Editing a nanobody against a PadR family regulator

The target is the PadR family transcriptional regulator from Eubacteriales.

Target sequence: MDNQLKRGLLDICVLAAIKPEPSYGYKIIKDVKPYITISESTLYPILRRLEDSGSLNVNSVEHNGRLRKYYEITNSGHKRLVDFTEEWREIMAIYEFVTKEVGTSQASSAETGTGEAETGTGEAGTNEAEATQAEIKEGETNE

Starting nanobody, numbered sequentially: EVQLVESGGGVVQPGGSLRLSCVASRIIDGSPDMAWYRQTPGNQRDWLATIDDDGITMYADSVKGRFTVSRDNAKNTVYLQMNSLRPEDTALYYCRDSDGDYWGQGTLVTVSS

This is the structural model for those sequences.
């Protein structure tokens, strides 16, 4: 996976983890763990980047001598999540197209030599349905 | 597995007060983060308040100063004290165990003018 794309997906995962309610570093790591494992050394740069871009706010709260930083999603962060879901719809369409070509592609026909493969349509979709693993056999009964 | 049961909802006049309770049906190891949400028909659940394992509280701006969350870990119970209630506070109120993502079934609060 491209590092820039991965970085963007991690940012979205962290935002999603704090969307329901304010959260803190350890809880964010725990909440995203079913989907992706993030270390502290990876998480805190993400949180800083999200704060710098205005996608979250940081509040420090002291209780009984302990200091805990809470991260709260902003309206800009909410919009970023919504925009991701819209863009993801486009990505899924591309993924489906690519998967179709990789899984069903023109592997069907002869590589035939004939240099001008032509007619691919009529014949290519024929009988791959079945077991033609070994060796092609017939092709008599078309269709 | 944790079951949460909210109670304390009812009908109240504007400006009135109610105290909601949320009891966990099993003893939970530790002190999970607990939260209150509310939902009106046709809308998503809105976060209102959280109380973490150390007793630190956070509030949504819409209720800050009017609502207070607290917990009694010996009773596995979380409370939401709601003061200065307004008609727009009418909703179904949910308790959530935010660590395990468990929800109660809700208790209805109606503020009728």
């Amino acid at each position: 996976m491209d590092n820039q794309l991965k970085r963007g997906l991690l940012d979205i995962c962290v935002l999603a983890a704090i969307k329901p309610e304010p959260s803190y570093g350890y809880k964010i790591i725990k909440d995203v763990k079913p989907y992706i494992t993030i270390s502290e050394s990876t998480l805190y740069p993400i949180l800083r980047r999200l704060e710098d871009s205005g996608s979250l706010n940081v509040n420090s709260v002291e209780h009984n001598g302990r200091l805990r930083k809470y991260y709260e999603i902003t309206n800009s962060g909410h919009k970023r999540l919504v925009d991701f879901t819209e863009e993801w719809r486009e990505i899924m369409a591309i993924y489906e197209f690519v998967t179709k070509e990789v899984g069903t592609s023109q592997a069907s026909s002869a590589e035939t030599g004939t240099g001008e493969a032509e007619t691919g349509t009529g014949e290519a979709g024929t009988n791959e349905a079945e077991a033609t693993q070994a060796e092609i056999k017939e092709g008599e009964t078309n269709e | 597995e944790v079951q949460l049961v909210e109670s304390g909802g009812g009908v109240v006049q504007p400006g009135g007060s109610l105290r909601l309770s949320c009891v966990a049906s099993r003893i939970i190891d530790g002190s999970p983060d607990m939260a209150w949400y509310r939902q009106t028909p046709g809308n998503q659940r809105d976060w209102l308040a959280t109380i973490d394992d150390d007793g630190i509280t956070m509030y949504a701006d819409s209720v800050k100063g009017r609502f207070t969350v607290s917990r009694d870990n010996a009773k596995n119970t979380v409370y939401l004290q709601m003061n200065s209630l307004r008609p727009e506070d009418t909703a179904l109120y949910y308790c959530r165990d935010s660590d395990g993502d468990y929800w109660g079934q809700g208790t209805l609060v109606t503020v009728s003018s």

Every structure and every change in binding described here is computed rather than measured.

Q: Can A35I, M58A and D99F together be regarded as beneficial for predicted binding?

A: No, they are predicted to be detrimental, so the starting design remains the parent sequence, which receives the next edits. The binder's Ala35 (CDR1) grazes target Glu21, its Met58 (CDR2) rests on target Pro22 and Tyr70, and its Asp99 (CDR3) pairs with target Lys27. The variant has no reliable placement, so the cause is unclear, though alanine would offer less nonpolar surface than methionine.

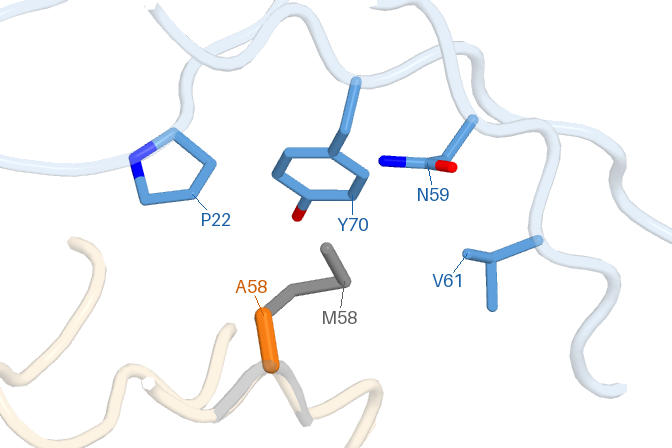
M58A overlaid on the parent's pose near target Pro22 and Tyr70, with the old side chain gray, the new one orange and target residues blue. Each close-up shows one of several predicted models, with close polar atoms joined by dashes; a bond that most other predictions lack is treated as absent in the text.

Q: Is the D53S, G55L, I56L variant predicted to bind better than the parent sequence, worse, or the same?

A: Worse, and it is dropped. In the parent's CDR2, Asp53 forms a salt bridge with target Arg68, Gly55 brushes target His63, and Ile56 lies against target Val61, His63 and Arg68. Serine gives up the charge, a plausible cost, but the variant's contacts cannot be trusted.

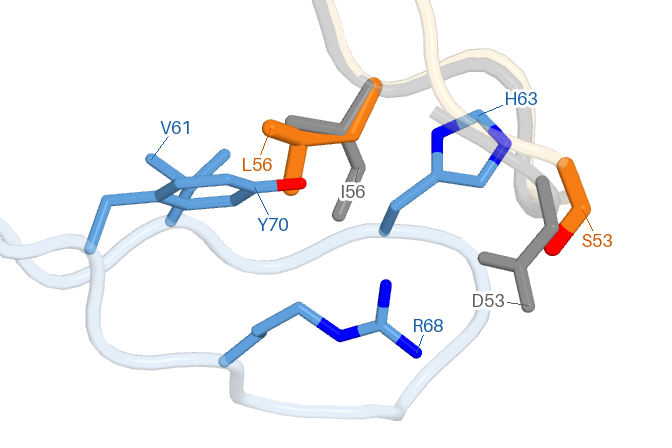
I56L and D53S overlaid on the parent's pose near target Val61, His63 and Arg68.

Q: If T50I and M58L were made, would predicted binding suffer?

A: No, it would improve greatly, and this becomes the parent sequence. In CDR2, Thr50 hydrogen bonds to target Glu21, whereas Ile50 fits against both Glu21 and Pro22 in that target loop. The binder's Leu58 keeps methionine's contacts with target Pro22 and Tyr70. Branched hydrocarbon side chains may cover the proline ring better, though neither edit can take the credit alone.

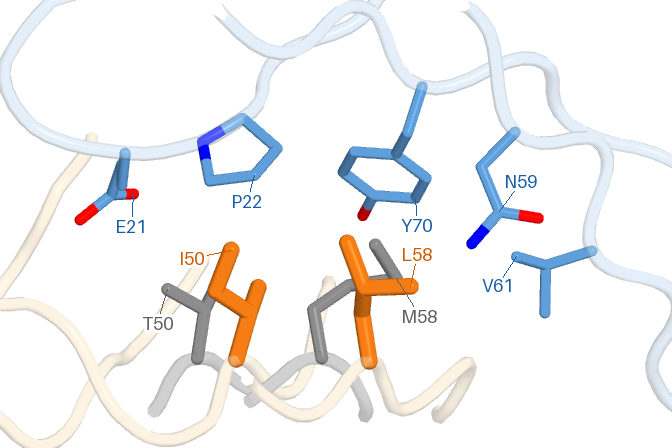
M58L and T50I beside target Glu21, Pro22 and Tyr70.

Q: Assuming the D54G, I56F variant were built, would it beat the parent sequence?

A: Probably not; it is predicted to fall far short and is discarded. The binder's Asp54 makes salt bridges to Arg66 and Arg68 on a target strand, which glycine cannot do. Phenylalanine at binder position 56 may also crowd target Val61 and His63. Without a dependable pose, both explanations are guesses.

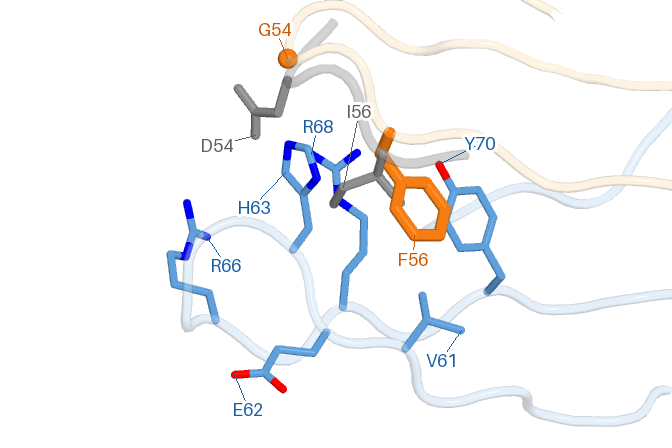
I56F and D54G near target Val61, His63, Arg66 and Arg68.

Q: What do A35K and D99M do to predicted affinity?

A: They reduce it sharply, so the parent sequence stands. Lysine might seem a good partner for target Glu21, but it may not fit where the binder's small Ala35 sits. Methionine also forfeits the pairing of binder Asp99 with target Lys27. The modelled complex is too uncertain to say which matters.

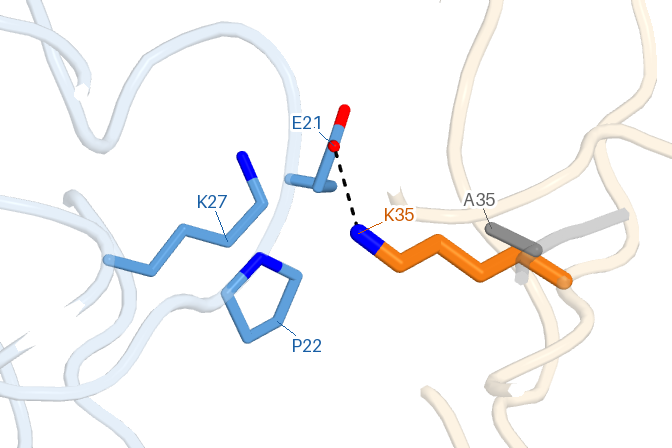
A35K near target Glu21, Pro22 and Lys27.

Q: What would you expect if D52E and L58F were applied to the binder?

A: Expect much weaker binding; neither edit is kept. The binder's Asp52 forms a salt bridge with target Arg68 and a hydrogen bond with target Tyr70, while its Leu58 leans on that same tyrosine. Both replacements preserve the general chemistry but add size, perhaps more than this patch allows. No convincing pose emerges to check that.

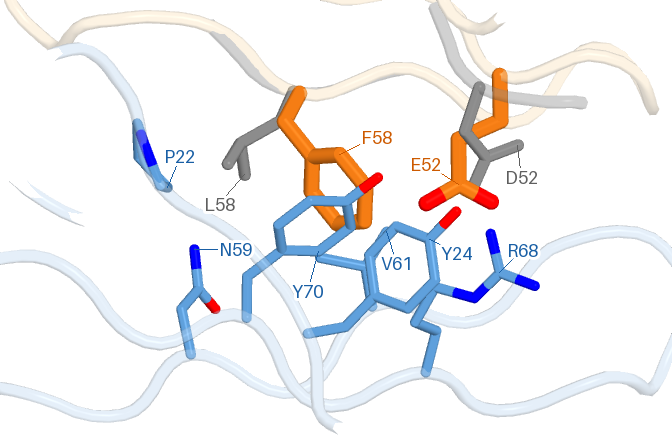
L58F and D52E overlaid on the parent's pose near target Pro22, Arg68 and Tyr70.

Q: Can I56S with D99R be regarded as beneficial for predicted binding?

A: No, the pair is predicted to be highly detrimental and is set aside. Serine removes the bulk that binder Ile56 presents to target Val61, His63 and Arg68. Arginine puts a positive charge where binder Asp99 meets target Lys27. Lost packing and repulsion are both plausible, but the variant's position is unresolved.

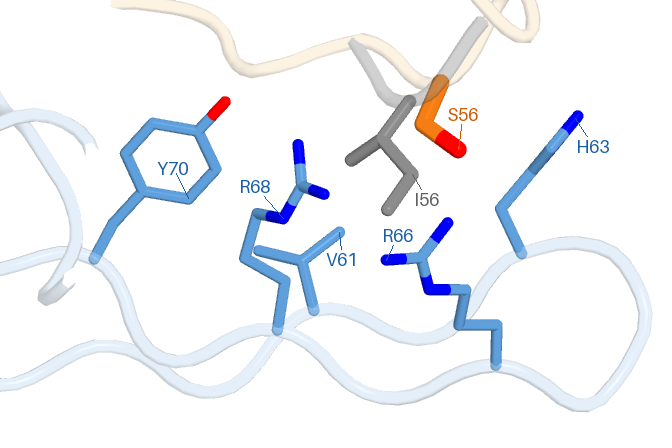
I56S overlaid on the parent's pose near target Val61, His63 and Arg68.

Q: Is the D33N, G55S, D99W variant predicted to be better, worse, or the same?

A: Better, and it becomes the parent sequence. The binder's Trp99 trades the salt bridge to target Lys27 for packing along a target helix at Tyr26, Lys27 and Lys30, plus a backbone hydrogen bond with Lys30. Lysines have long hydrocarbon stems that can suit an aromatic ring. In CDR1, Asn33 keeps the hydrogen bond to target Tyr24 and also meets Lys27, while binder Ser55 only skims target His63. Tryptophan looks the likeliest contributor, but it is not tested alone.

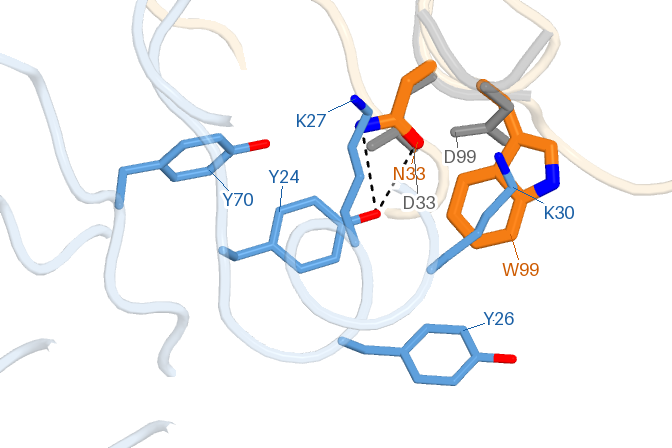
D99W and D33N beside target Tyr24, Tyr26, Lys27 and Lys30.

Q: If I50L, D53E and L58Y were made, would predicted binding suffer?

A: Yes, severely, so the parent sequence is retained. The binder's Ile50 and Leu58 share target Pro22, and its Asp53 pairs with target Arg68. Different branching, a polar ring and a longer acid could each disturb that fit, although the variant yields no trustworthy contacts.

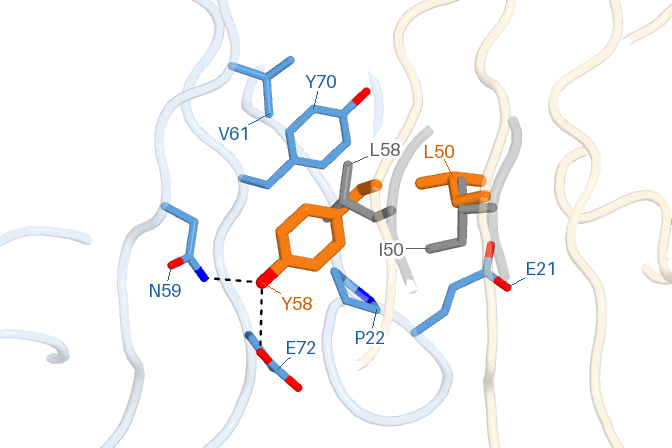
L58Y and I50L near target Glu21, Pro22 and Tyr70.

Q: Assuming the I50T, W99D variant were built, would it beat the parent sequence?

A: Probably not; it is predicted to fall short, and Ile50 and Trp99 stay. The reversions restore binder Thr50's hydrogen bond to target Glu21 and binder Asp99's salt bridge to target Lys27, and binder Asp53 gains a hydrogen bond to target Tyr24. However, the isoleucine and tryptophan contacts vanish, and binder Leu58 leaves target Pro22. Taken together, the packing appears to be worth more than these polar bonds.

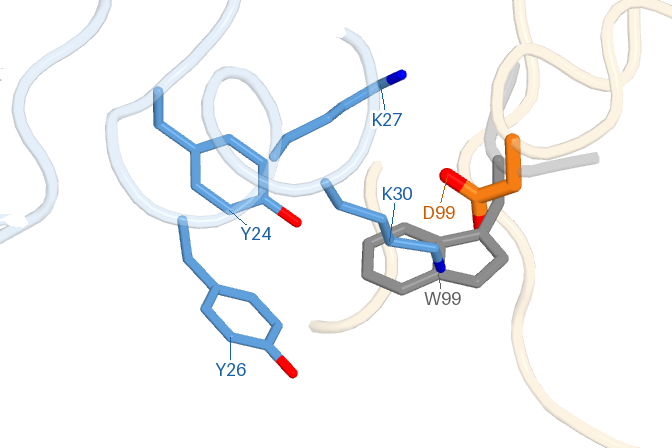
W99D beside target Tyr26, Lys27 and Lys30.

Q: What do I50Y, S55G and L58N do to predicted affinity?

A: They lower it greatly and are not carried forward. Tyrosine may be too large for binder Ile50's place by target Glu21 and Pro22, and asparagine too polar for binder Leu58's place by target Pro22 and Tyr70. Binder Ser55 has little contact to lose. These are inferences, since the pose is uncertain.

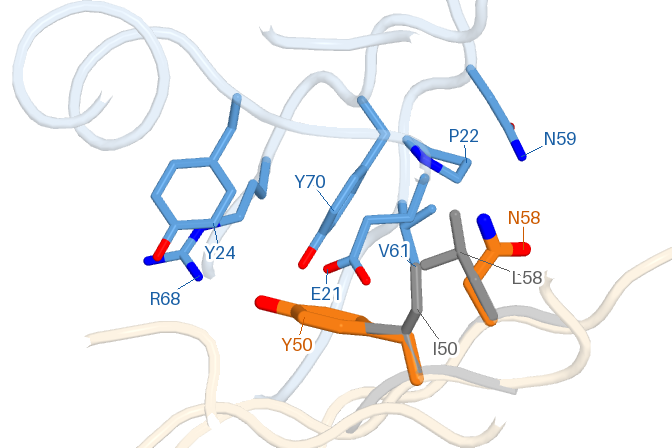
I50Y and L58N overlaid on the parent's pose near target Glu21, Pro22 and Tyr70.

Q: What would you expect if I50L, D52A and S55A were applied?

A: Expect far weaker binding, leaving the parent sequence unchanged. The binder's Ala52 cannot make aspartate's bonds to target Arg68 and Tyr70, its Leu50 only grazes target Pro22 and Tyr70, and its Ala55 has no lasting contact. Binder Asn33 also loses its hydrogen bond to target Tyr24. A new contact between binder Asp54 and target His63 apparently cannot offset this loosening.

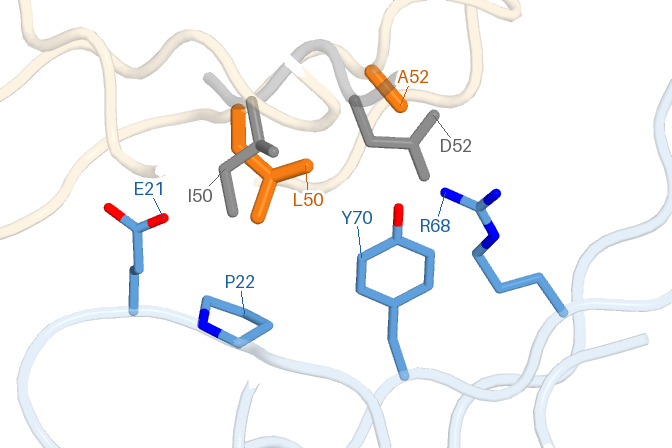
I50L and D52A beside target Glu21, Pro22, Arg68 and Tyr70.

Q: Can N33H with R96G be regarded as beneficial for predicted binding?

A: No, the predicted harm is large, and both are dropped. Glycine removes the salt bridge from Arg96 in CDR3 to target Glu21, and histidine may not reproduce binder Asn33's hydrogen bond to target Tyr24. With no secure placement, the blame cannot be divided.

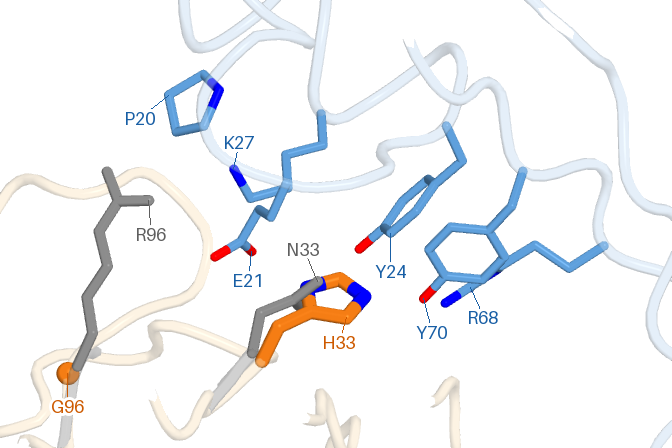
N33H and R96G overlaid on the parent's pose near target Glu21, Tyr24 and Lys27.

Q: Is the N33R, S55T, S98D variant predicted to be better, worse, or the same?

A: Much worse, so the parent sequence holds. Ser98 in CDR3 hydrogen bonds to target Glu21, which would probably repel an aspartate. Arginine at binder position 33 could likewise repel target Lys27, while threonine changes a marginal contact with target His63. The modelled pose is too doubtful to confirm either repulsion.

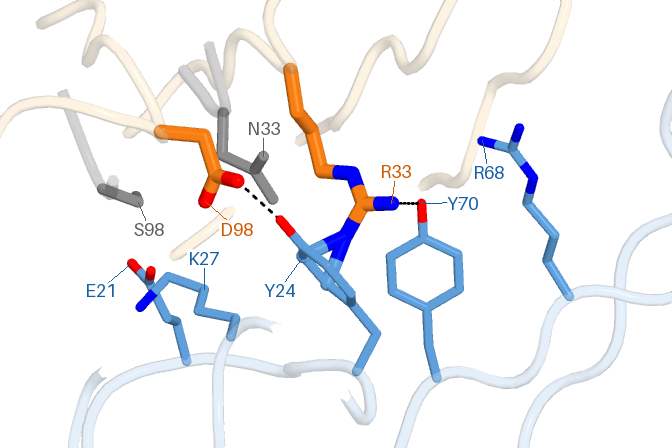
N33R and S98D near target Glu21, Tyr24 and Lys27.

Q: If S31I, P32N and S55Y were made, would predicted binding suffer?

A: No, it would improve, and all are kept. The binder's Tyr55 settles against target His63, which serine hardly reaches. Binder Ile56 gives up that histidine, and binder Leu58 gains target Val61. Ring-to-ring contact may explain the gain, but CDR1 positions 31 and 32, despite having no steady target contact before or after, could act through loop shape.

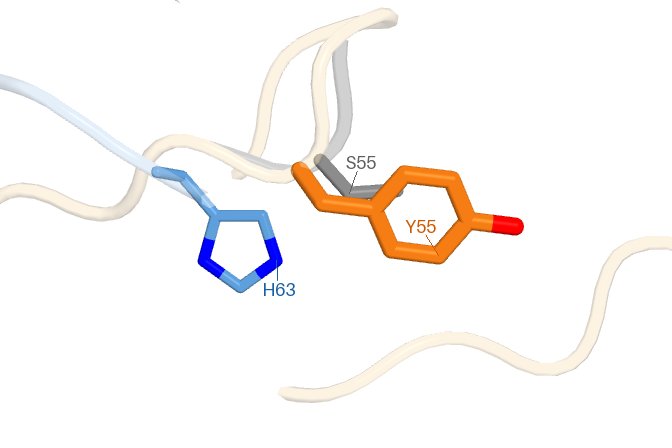
S55Y beside target His63.

The best design overall, predicted to bind far better than the start, carries S31I, P32N, D33N, T50I, G55Y, M58L and D99W.

Final sequence: EVQLVESGGGVVQPGGSLRLSCVASRIIDGINNMAWYRQTPGNQRDWLAIIDDDYITLYADSVKGRFTVSRDNAKNTVYLQMNSLRPEDTALYYCRDSWGDYWGQGTLVTVSS

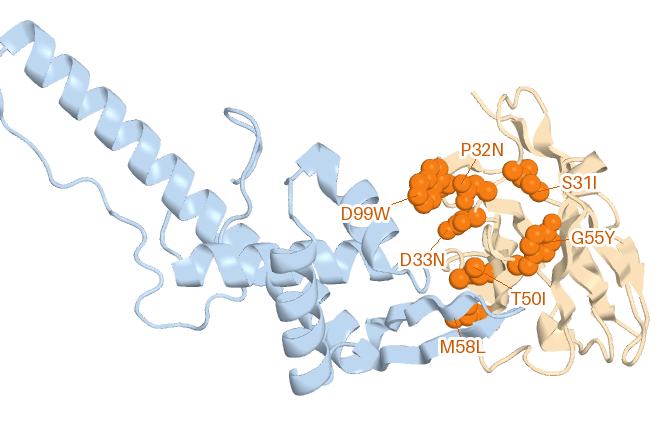
The final complex, with the target pale blue, the binder pale orange and side chains that differ from the start as orange spheres.

The predictions favor a binder that combines short acidic side chains with well-fitted nonpolar ones. In CDR2, Asp52, Asp53 and Asp54 face target Arg68, with Asp52 also bonding to target Tyr70 and Asp54 to target Arg66. Binder Ile50, Ile56 and Leu58, with framework Trp47, cover the surface from target Pro22 to Val61. Aromatic rings suit binder position 55, against target His63, and position 99, where tryptophan lies along the target helix.

The favored designs also surround target Glu21 with binder Tyr37, Arg96 and Ser98, and hydrogen bond to target Tyr24 through binder Asn33. The predictions advise against removing or lengthening the CDR2 aspartates, replacing binder positions 50, 56 or 58 with aromatic or small polar residues, using leucine at 50, and placing like charges beside target Glu21 or Lys27. Because every trial combines edits, these preferences are firmer for the combinations than for any single position.